# Minibinder variants against a Nocardioides MarR family regulator

Target, a DNA-binding MarR family transcriptional regulator from Nocardioides: MALVHTGDRLLALIDQALRHHRLSRAGREALAVLDGAGQPLSPTAIAERLIVTTASITSLLDTLERRGLVERRPDPTDRRRLLIVITQDGKAIVDQFLPEVVALQTAALATLTEPQRRQLVELLATVGATMTTLDADEVIRAVAPRGVPRRV

Starting binder, 68 residues: MNAFFRNSLERLAKKLKEMEKDLEKQGDTIGASAIGQLYRKVKRKIKTKIFSGEELFLYQYIYAALNQ

The site on the target is mostly helical. It includes nonpolar side chains such as L10, L11, L98, V102, L109 and V121, along with the polar Q105 and the charged R117, R118 and E122. Another part runs from target E29 to G38 and takes in R49. The binder lays its third helix across the site, with helices 1 and 2 and several loop residues also making contact.

All structures here are models, and every outcome is a prediction drawn from them, with nothing measured. Each variant is built on the running best, initially the starting binder, and compared with it. Mutations always refer to the binder.

Variant 1. M19V changes a helix 1 methionine that lies against target R118, V121 and E122. The variant ranks worse and is dropped. Valine only grazes R118, so its short, branched side chain probably cannot span the distance to the target helix as methionine does.

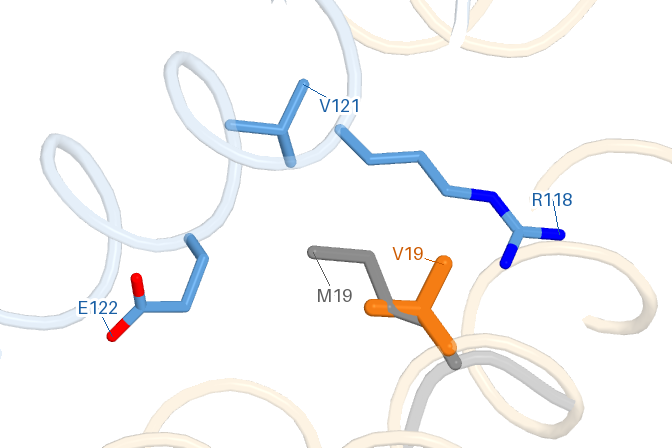
M19V beside target R118, V121 and E122, with the old side chain in gray, the new one in orange and target residues in blue. These views use one predicted model apiece and draw its polar contacts as dashes; a bond that most other predictions lack is treated as absent in the text.

Variant 2. N2F+G53H+Q60L alters the N-terminal loop and helix 3. Binder N2 hydrogen-bonds to target D35 and D95 and touches L98, binder G53 shares a backbone hydrogen bond with target R49, and binder Q60 rests on target V102. Predicted binding is reduced, and the starting binder stays. The model cannot place this variant reliably, so its contacts offer no explanation and no single mutation can be blamed.

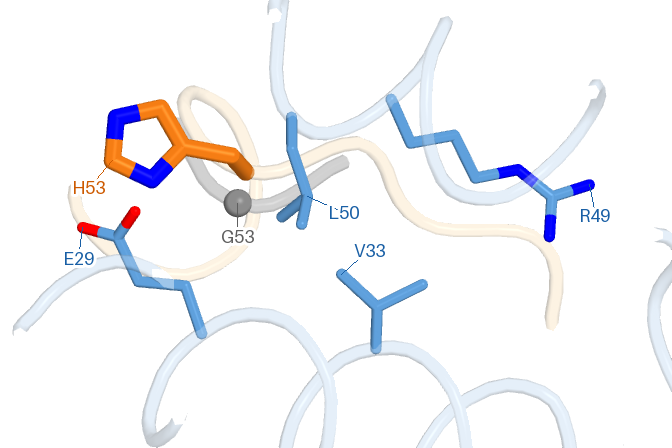
G53H with target E29, V33, R49 and L50.

Variant 3. Y61F removes the hydroxyl from a helix 3 ring that sits among target L10, Q105 and L109, with a backbone hydrogen bond to Q105. Predicted affinity rises sharply, making this the running best. Phenylalanine keeps those contacts and also reaches target L120. A hydroxyl is costly to bury without a partner, and the plain ring likely settles more easily into this leucine-rich pocket.

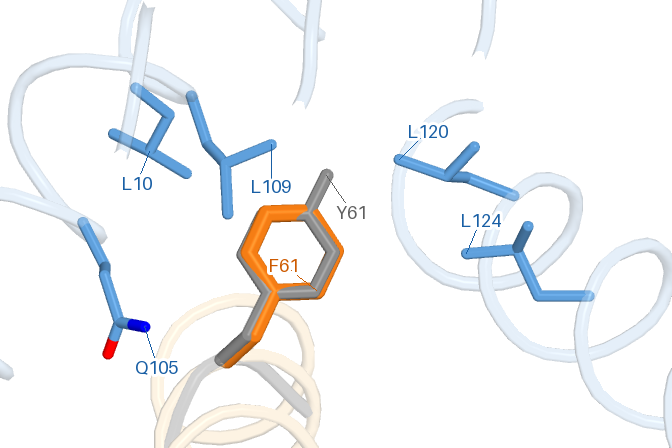
Y61F among target L10, Q105, L109, L120 and L124.

Variant 4. E54R reverses the charge of a helix 3 residue that only brushes target I51. The variant ranks better, and the mutation is carried forward. Arginine forms a salt bridge with target E29, although it also comes close to the positive target R25. Elsewhere, binder N2 gains a hydrogen bond to target D35. Removing an acid from the neighborhood of E29 may matter as much as the bridge itself.

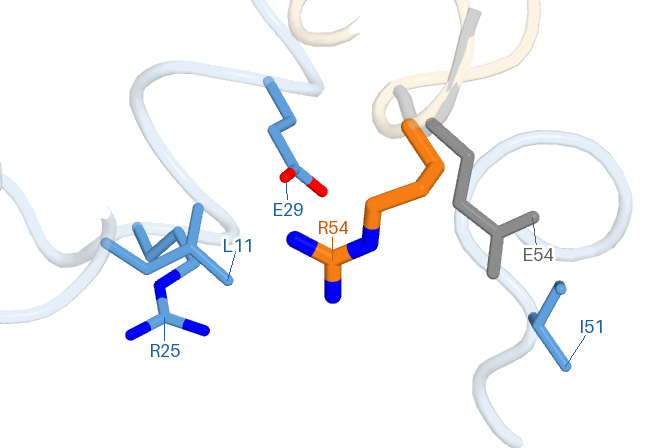
E54R with target L11, R25, E29 and I51.

Variant 5. G53F puts a large ring on the helix 3 glycine whose backbone bonds to that of target R49. The mutation is predicted to be harmful and is not kept. The bond survives and the ring meets target E29, but binder F57 and Q60 lose hydrogen bonds to target Q105 and L98, respectively, and binder M1 leaves target G36. Added bulk here plausibly nudges the helix out of position.

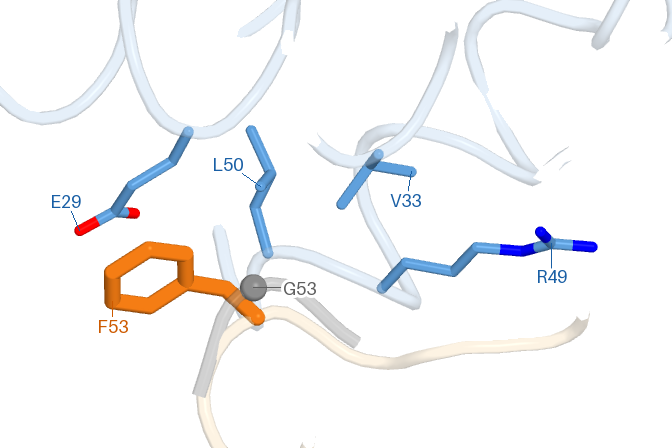
G53F near target E29, V33, R49 and L50.

Variant 6. K49R replaces a binder loop lysine in marginal contact with target G36, A37 and R49. Predicted binding is unchanged, so the running best stands. The new arginine leans on target A37 and binder F5 meets target L98, while binder N2 loses a hydrogen bond to target D35. These small shifts may offset one another.

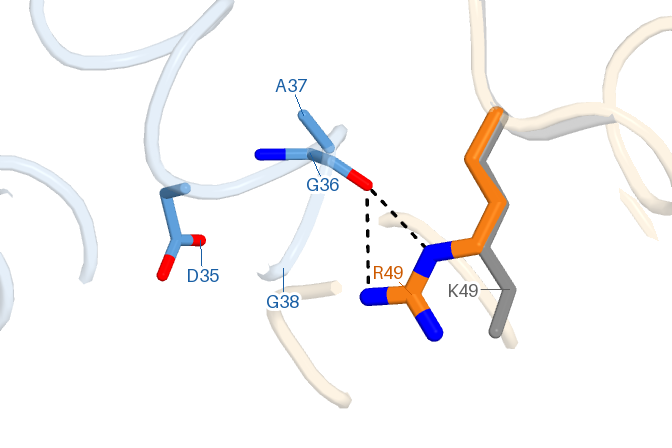
K49R alongside target D35, G36, A37 and G38.

Variant 7. Q37K adds a positive charge to helix 2, where glutamine skims target A129. The variant ranks about the same and is set aside. Lysine makes the same faint contact, which suggests that this position is too peripheral for the exchange to matter.

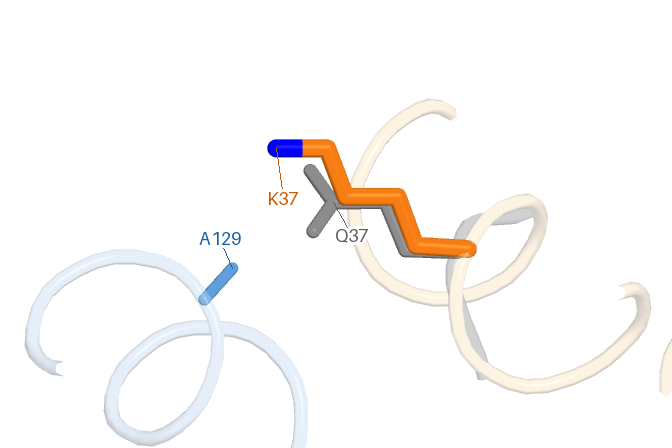
Q37K and target A129.

Variant 8. L38P+Y63V+Q68D changes a helix 2 leucine that grazes target A125, a helix 3 tyrosine lying on target V102, and the terminal glutamine against target R117. The result is a far poorer predicted binder and is discarded. Proline still grazes A125, valine hardly reaches V102, and aspartate sits near the like-charged target E114. Binder F57 and Q60 also lose their hydrogen bonds to target Q105 and L98. Helix disruption by proline, lost packing and charge repulsion could all contribute, and this variant cannot separate them.

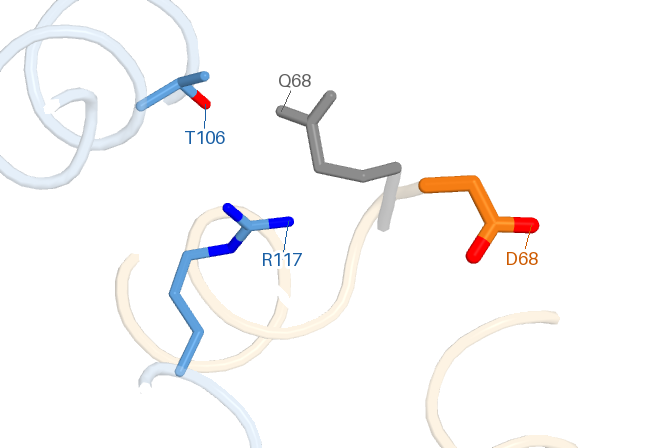
Q68D with target T106 and R117.

Variant 9. D28N neutralizes a loop aspartate close to the negative target E122. Predicted affinity holds roughly level, and the running best keeps D28. Asparagine hydrogen-bonds to E122, while binder N2 gives up a hydrogen bond to target D35. Water may already screen the repulsion at this loop, leaving little to gain by removing it.

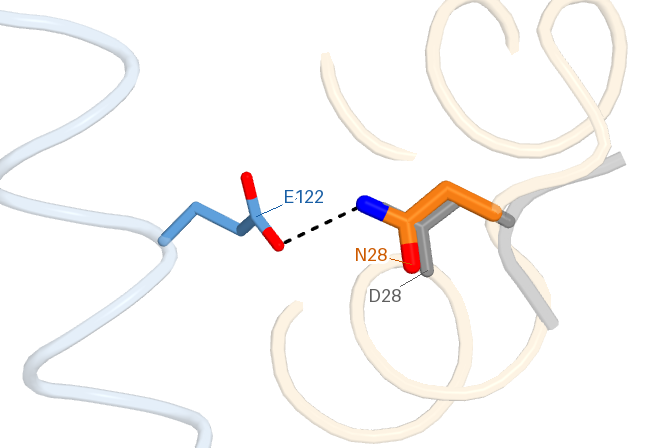
D28N next to target E122.

Variant 10. K49R+L56I+I62Y combines the loop lysine that brushes target G36, A37 and R49 with two helix 3 positions. Binder L56 lies on target A32 and V33, and binder I62 on target V121. The variant ranks better, and all three mutations enter the running best. Arginine touches target A37 and hydrogen-bonds to the backbone of G36, isoleucine keeps leucine's partners, and tyrosine extends to target L124 while retaining V121. Binder F5 again meets target L98, and binder N2 again loses a bond to target D35. Since K49R alone is neutral, the gain probably involves the helix 3 changes or the combination as a whole.

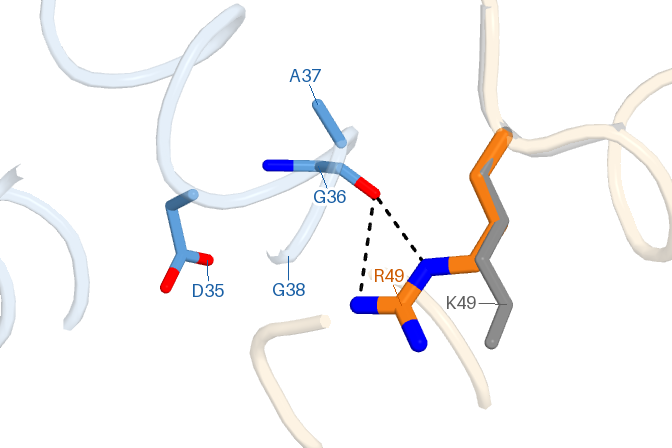
K49R in the combined variant, with target D35, G36, A37 and G38.

Variant 11. F4S removes a helix 1 ring that covers target L98, P99 and V102. The mutation is predicted to be harmless, though it brings no gain and is not adopted. Serine makes no lasting contact, but binder M1 gains a backbone hydrogen bond with target D35, and binder Q60 reaches target V101. These adjustments may compensate, or the ring may contribute less than its contacts suggest.

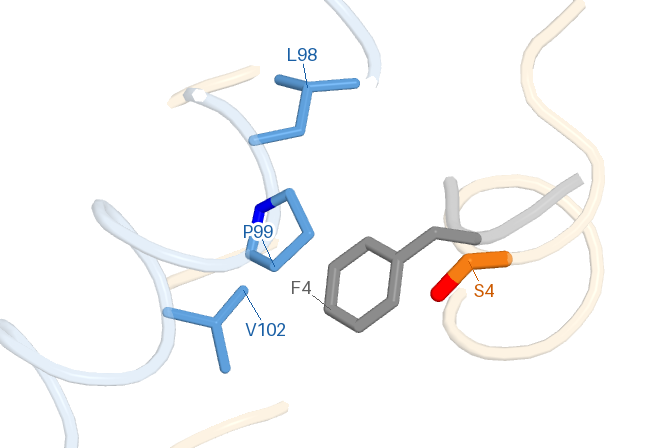
F4S opposite target L98, P99 and V102.

Variant 12. Q60S shortens a helix 3 residue that touches target V102 and hydrogen-bonds to the backbone of target L98. Predicted binding is essentially unchanged, and glutamine stays. Serine hydrogen-bonds to target Q105 instead, so one polar interaction appears to substitute for another.

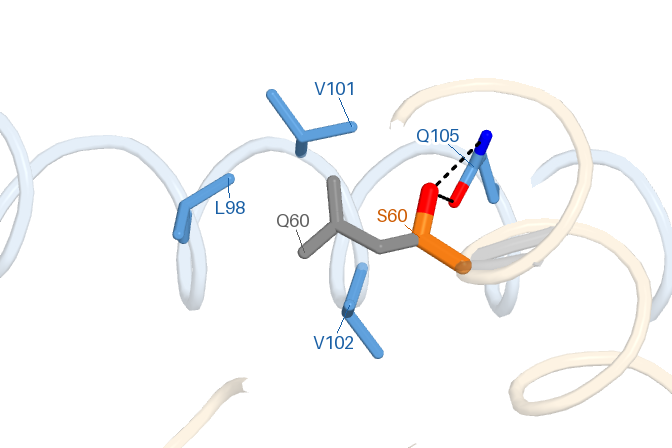
Q60S with target L98, V101, V102 and Q105.

Variant 13. M1L+F51Y+A65S involves two loop residues and one in helix 3. Binder M1 lightly touches target D35 and G36, binder F51 skims target V33, G36 and R49, and the backbone of binder A65 bonds to target R117. Predicted affinity falls, and none of the mutations is kept. Leucine makes only faint contacts, tyrosine settles on G36, and serine retains the R117 bond. Binder N2, however, loses its backbone bond to target D35 and its contact with target L98. A loosened N-terminus may explain the drop, but the responsible mutation is unresolved.

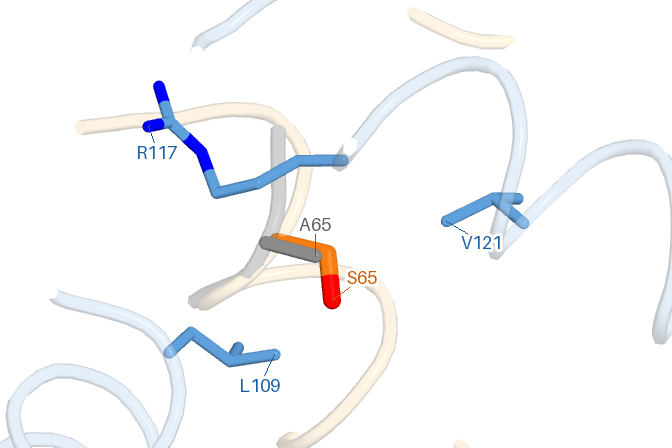
A65S near target L109, R117 and V121.

Variant 14. I35Y enlarges a helix 2 residue that rests against target E122. The variant ranks far worse, so isoleucine remains. Tyrosine keeps that contact and adds a hydrogen bond to the backbone of target R118, so the contacts do not explain the loss. One possibility is that the ring fits poorly in the space between the helices.

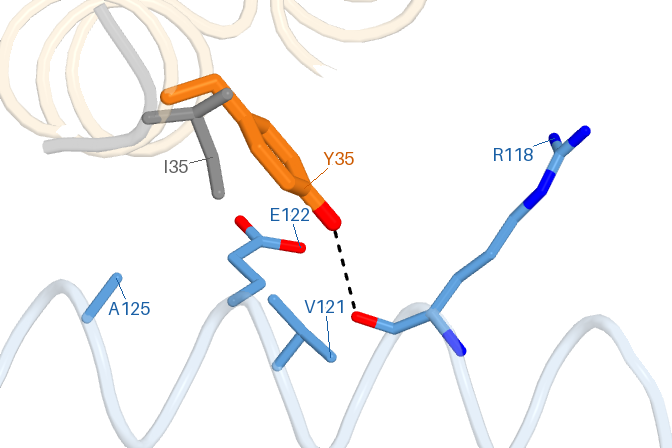
I35Y facing target R118, V121, E122 and A125.

Variant 15. D28N+R54Q+Y62L changes the loop acid near target E122, a helix 3 arginine that by now has no stable target contact, and the tyrosine on target V121 and L124. It ranks about level with the running best, which is retained. Asparagine grazes E122, glutamine grazes target I51, and leucine holds V121 without L124. Binder I35 also gains contact with V121. Unless opposing effects cancel, neither the arginine's charge nor the tyrosine's longer reach seems essential.

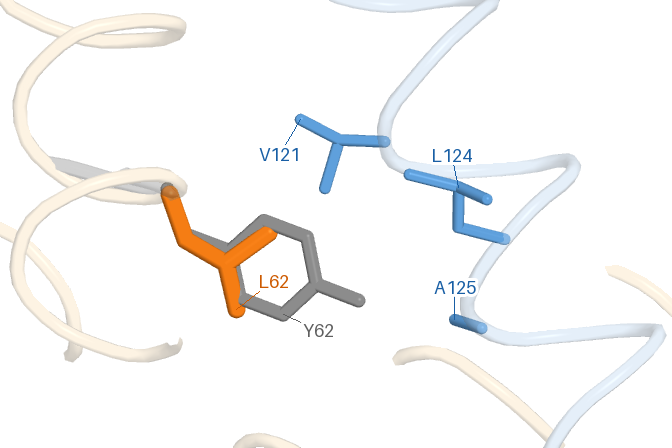
Y62L with target V121, L124 and A125.

Variant 16. D28H puts histidine in place of the loop aspartate near target E122. Predicted binding is unchanged, and the mutation is not carried forward. Histidine finds no steady partner, while binder I35 picks up target V121. As with asparagine, relieving this like-charge pairing seems to count for little.

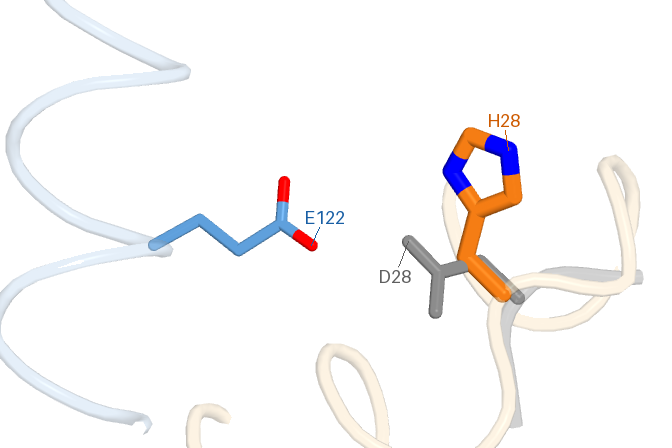
D28H and target E122.

Variant 17. L66W replaces a leucine near the end of helix 3 that nestles against target R118 and V121. This is a poorer predicted binder, and leucine is kept. Tryptophan touches R118 but loses V121, while binder I35 and Q68 lose their hold on target E122 and R117, respectively. The indole is probably too large for the space and displaces its neighbors.

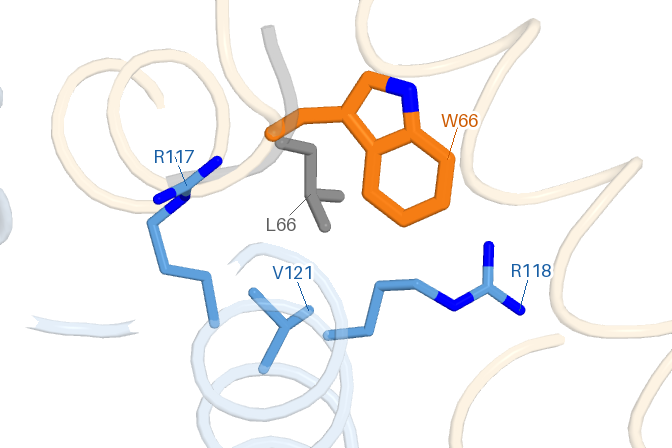
L66W beside target R117, R118 and V121.

Variant 18. G31H+R54I+F61V changes a helix 2 glycine just within reach of target E122 and T126, the unpartnered helix 3 arginine, and the ring among target L10, Q105, L109 and L120. Predicted binding is reduced, leaving the running best in place. Histidine lies against E122 and T126, and isoleucine has no stable contact. Valine keeps the Q105 interactions but reaches none of the leucines. Elsewhere, binder Q68 bonds to the backbone of target T106, and binder D28 moves away from target E122. Emptying the leucine pocket is a likely cause, although F61V is not tested alone.

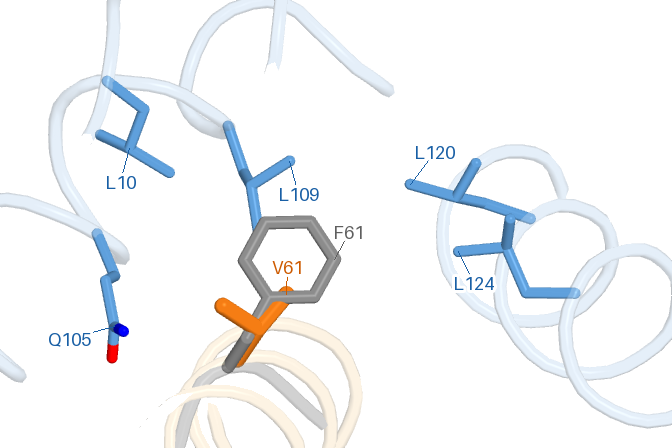
F61V among target L10, Q105, L109, L120 and L124.

The best design overall is variant 10, which carries K49R+E54R+L56I+Y61F+I62Y relative to the start. It ranks far better than the starting binder, and its interface is modeled with confidence.

Final sequence: MNAFFRNSLERLAKKLKEMEKDLEKQGDTIGASAIGQLYRKVKRKIKTRIFSGREIFLYQFYYAALNQ

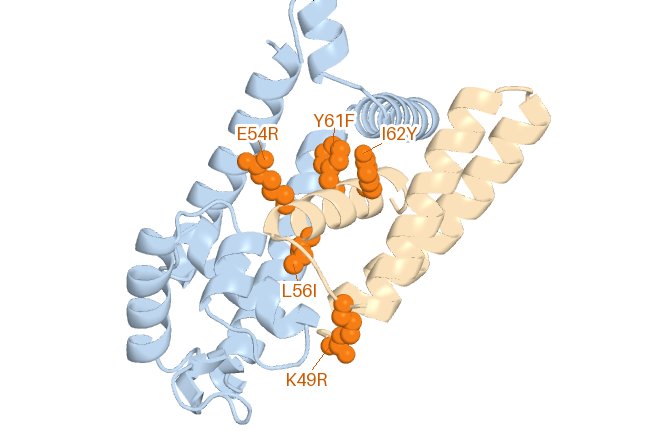
The whole final complex, with the target in pale blue, the binder in pale orange and side chains that differ from the start as orange spheres.

The predictions favor a binder whose third helix presents well-fitted nonpolar side chains. The clearest preference is for phenylalanine at binder position 61, among target L10, L109 and L120. In the final model, binder F57 covers target L10, L11 and I14, binder I56 meets target A32 and V33, and binder Y62 spans target V121 and L124, though their separate contributions are untested. Around target R118 and V121, the predictions prefer a long, flexible methionine at binder position 19 and medium-sized aliphatic residues at 35 and 66. Glycine suits binder position 53, where the backbone pairs with target R49.

Polar positions are more forgiving. At binder position 54, arginine is favored over glutamate, and a neutral residue may suffice. The single substitutions at binder positions 28, 37, 49 and 60 leave predicted binding about the same, as does removing the ring at position 4.

The predictions argue against large aromatic side chains at binder positions 35, 53 and 66, a short branched one at 19, and a ring hydroxyl at 61. With less certainty, because they appear only alongside other mutations, they also disfavor valine at binder position 61 or 63, proline within helix 2, and an acidic final residue near target E114.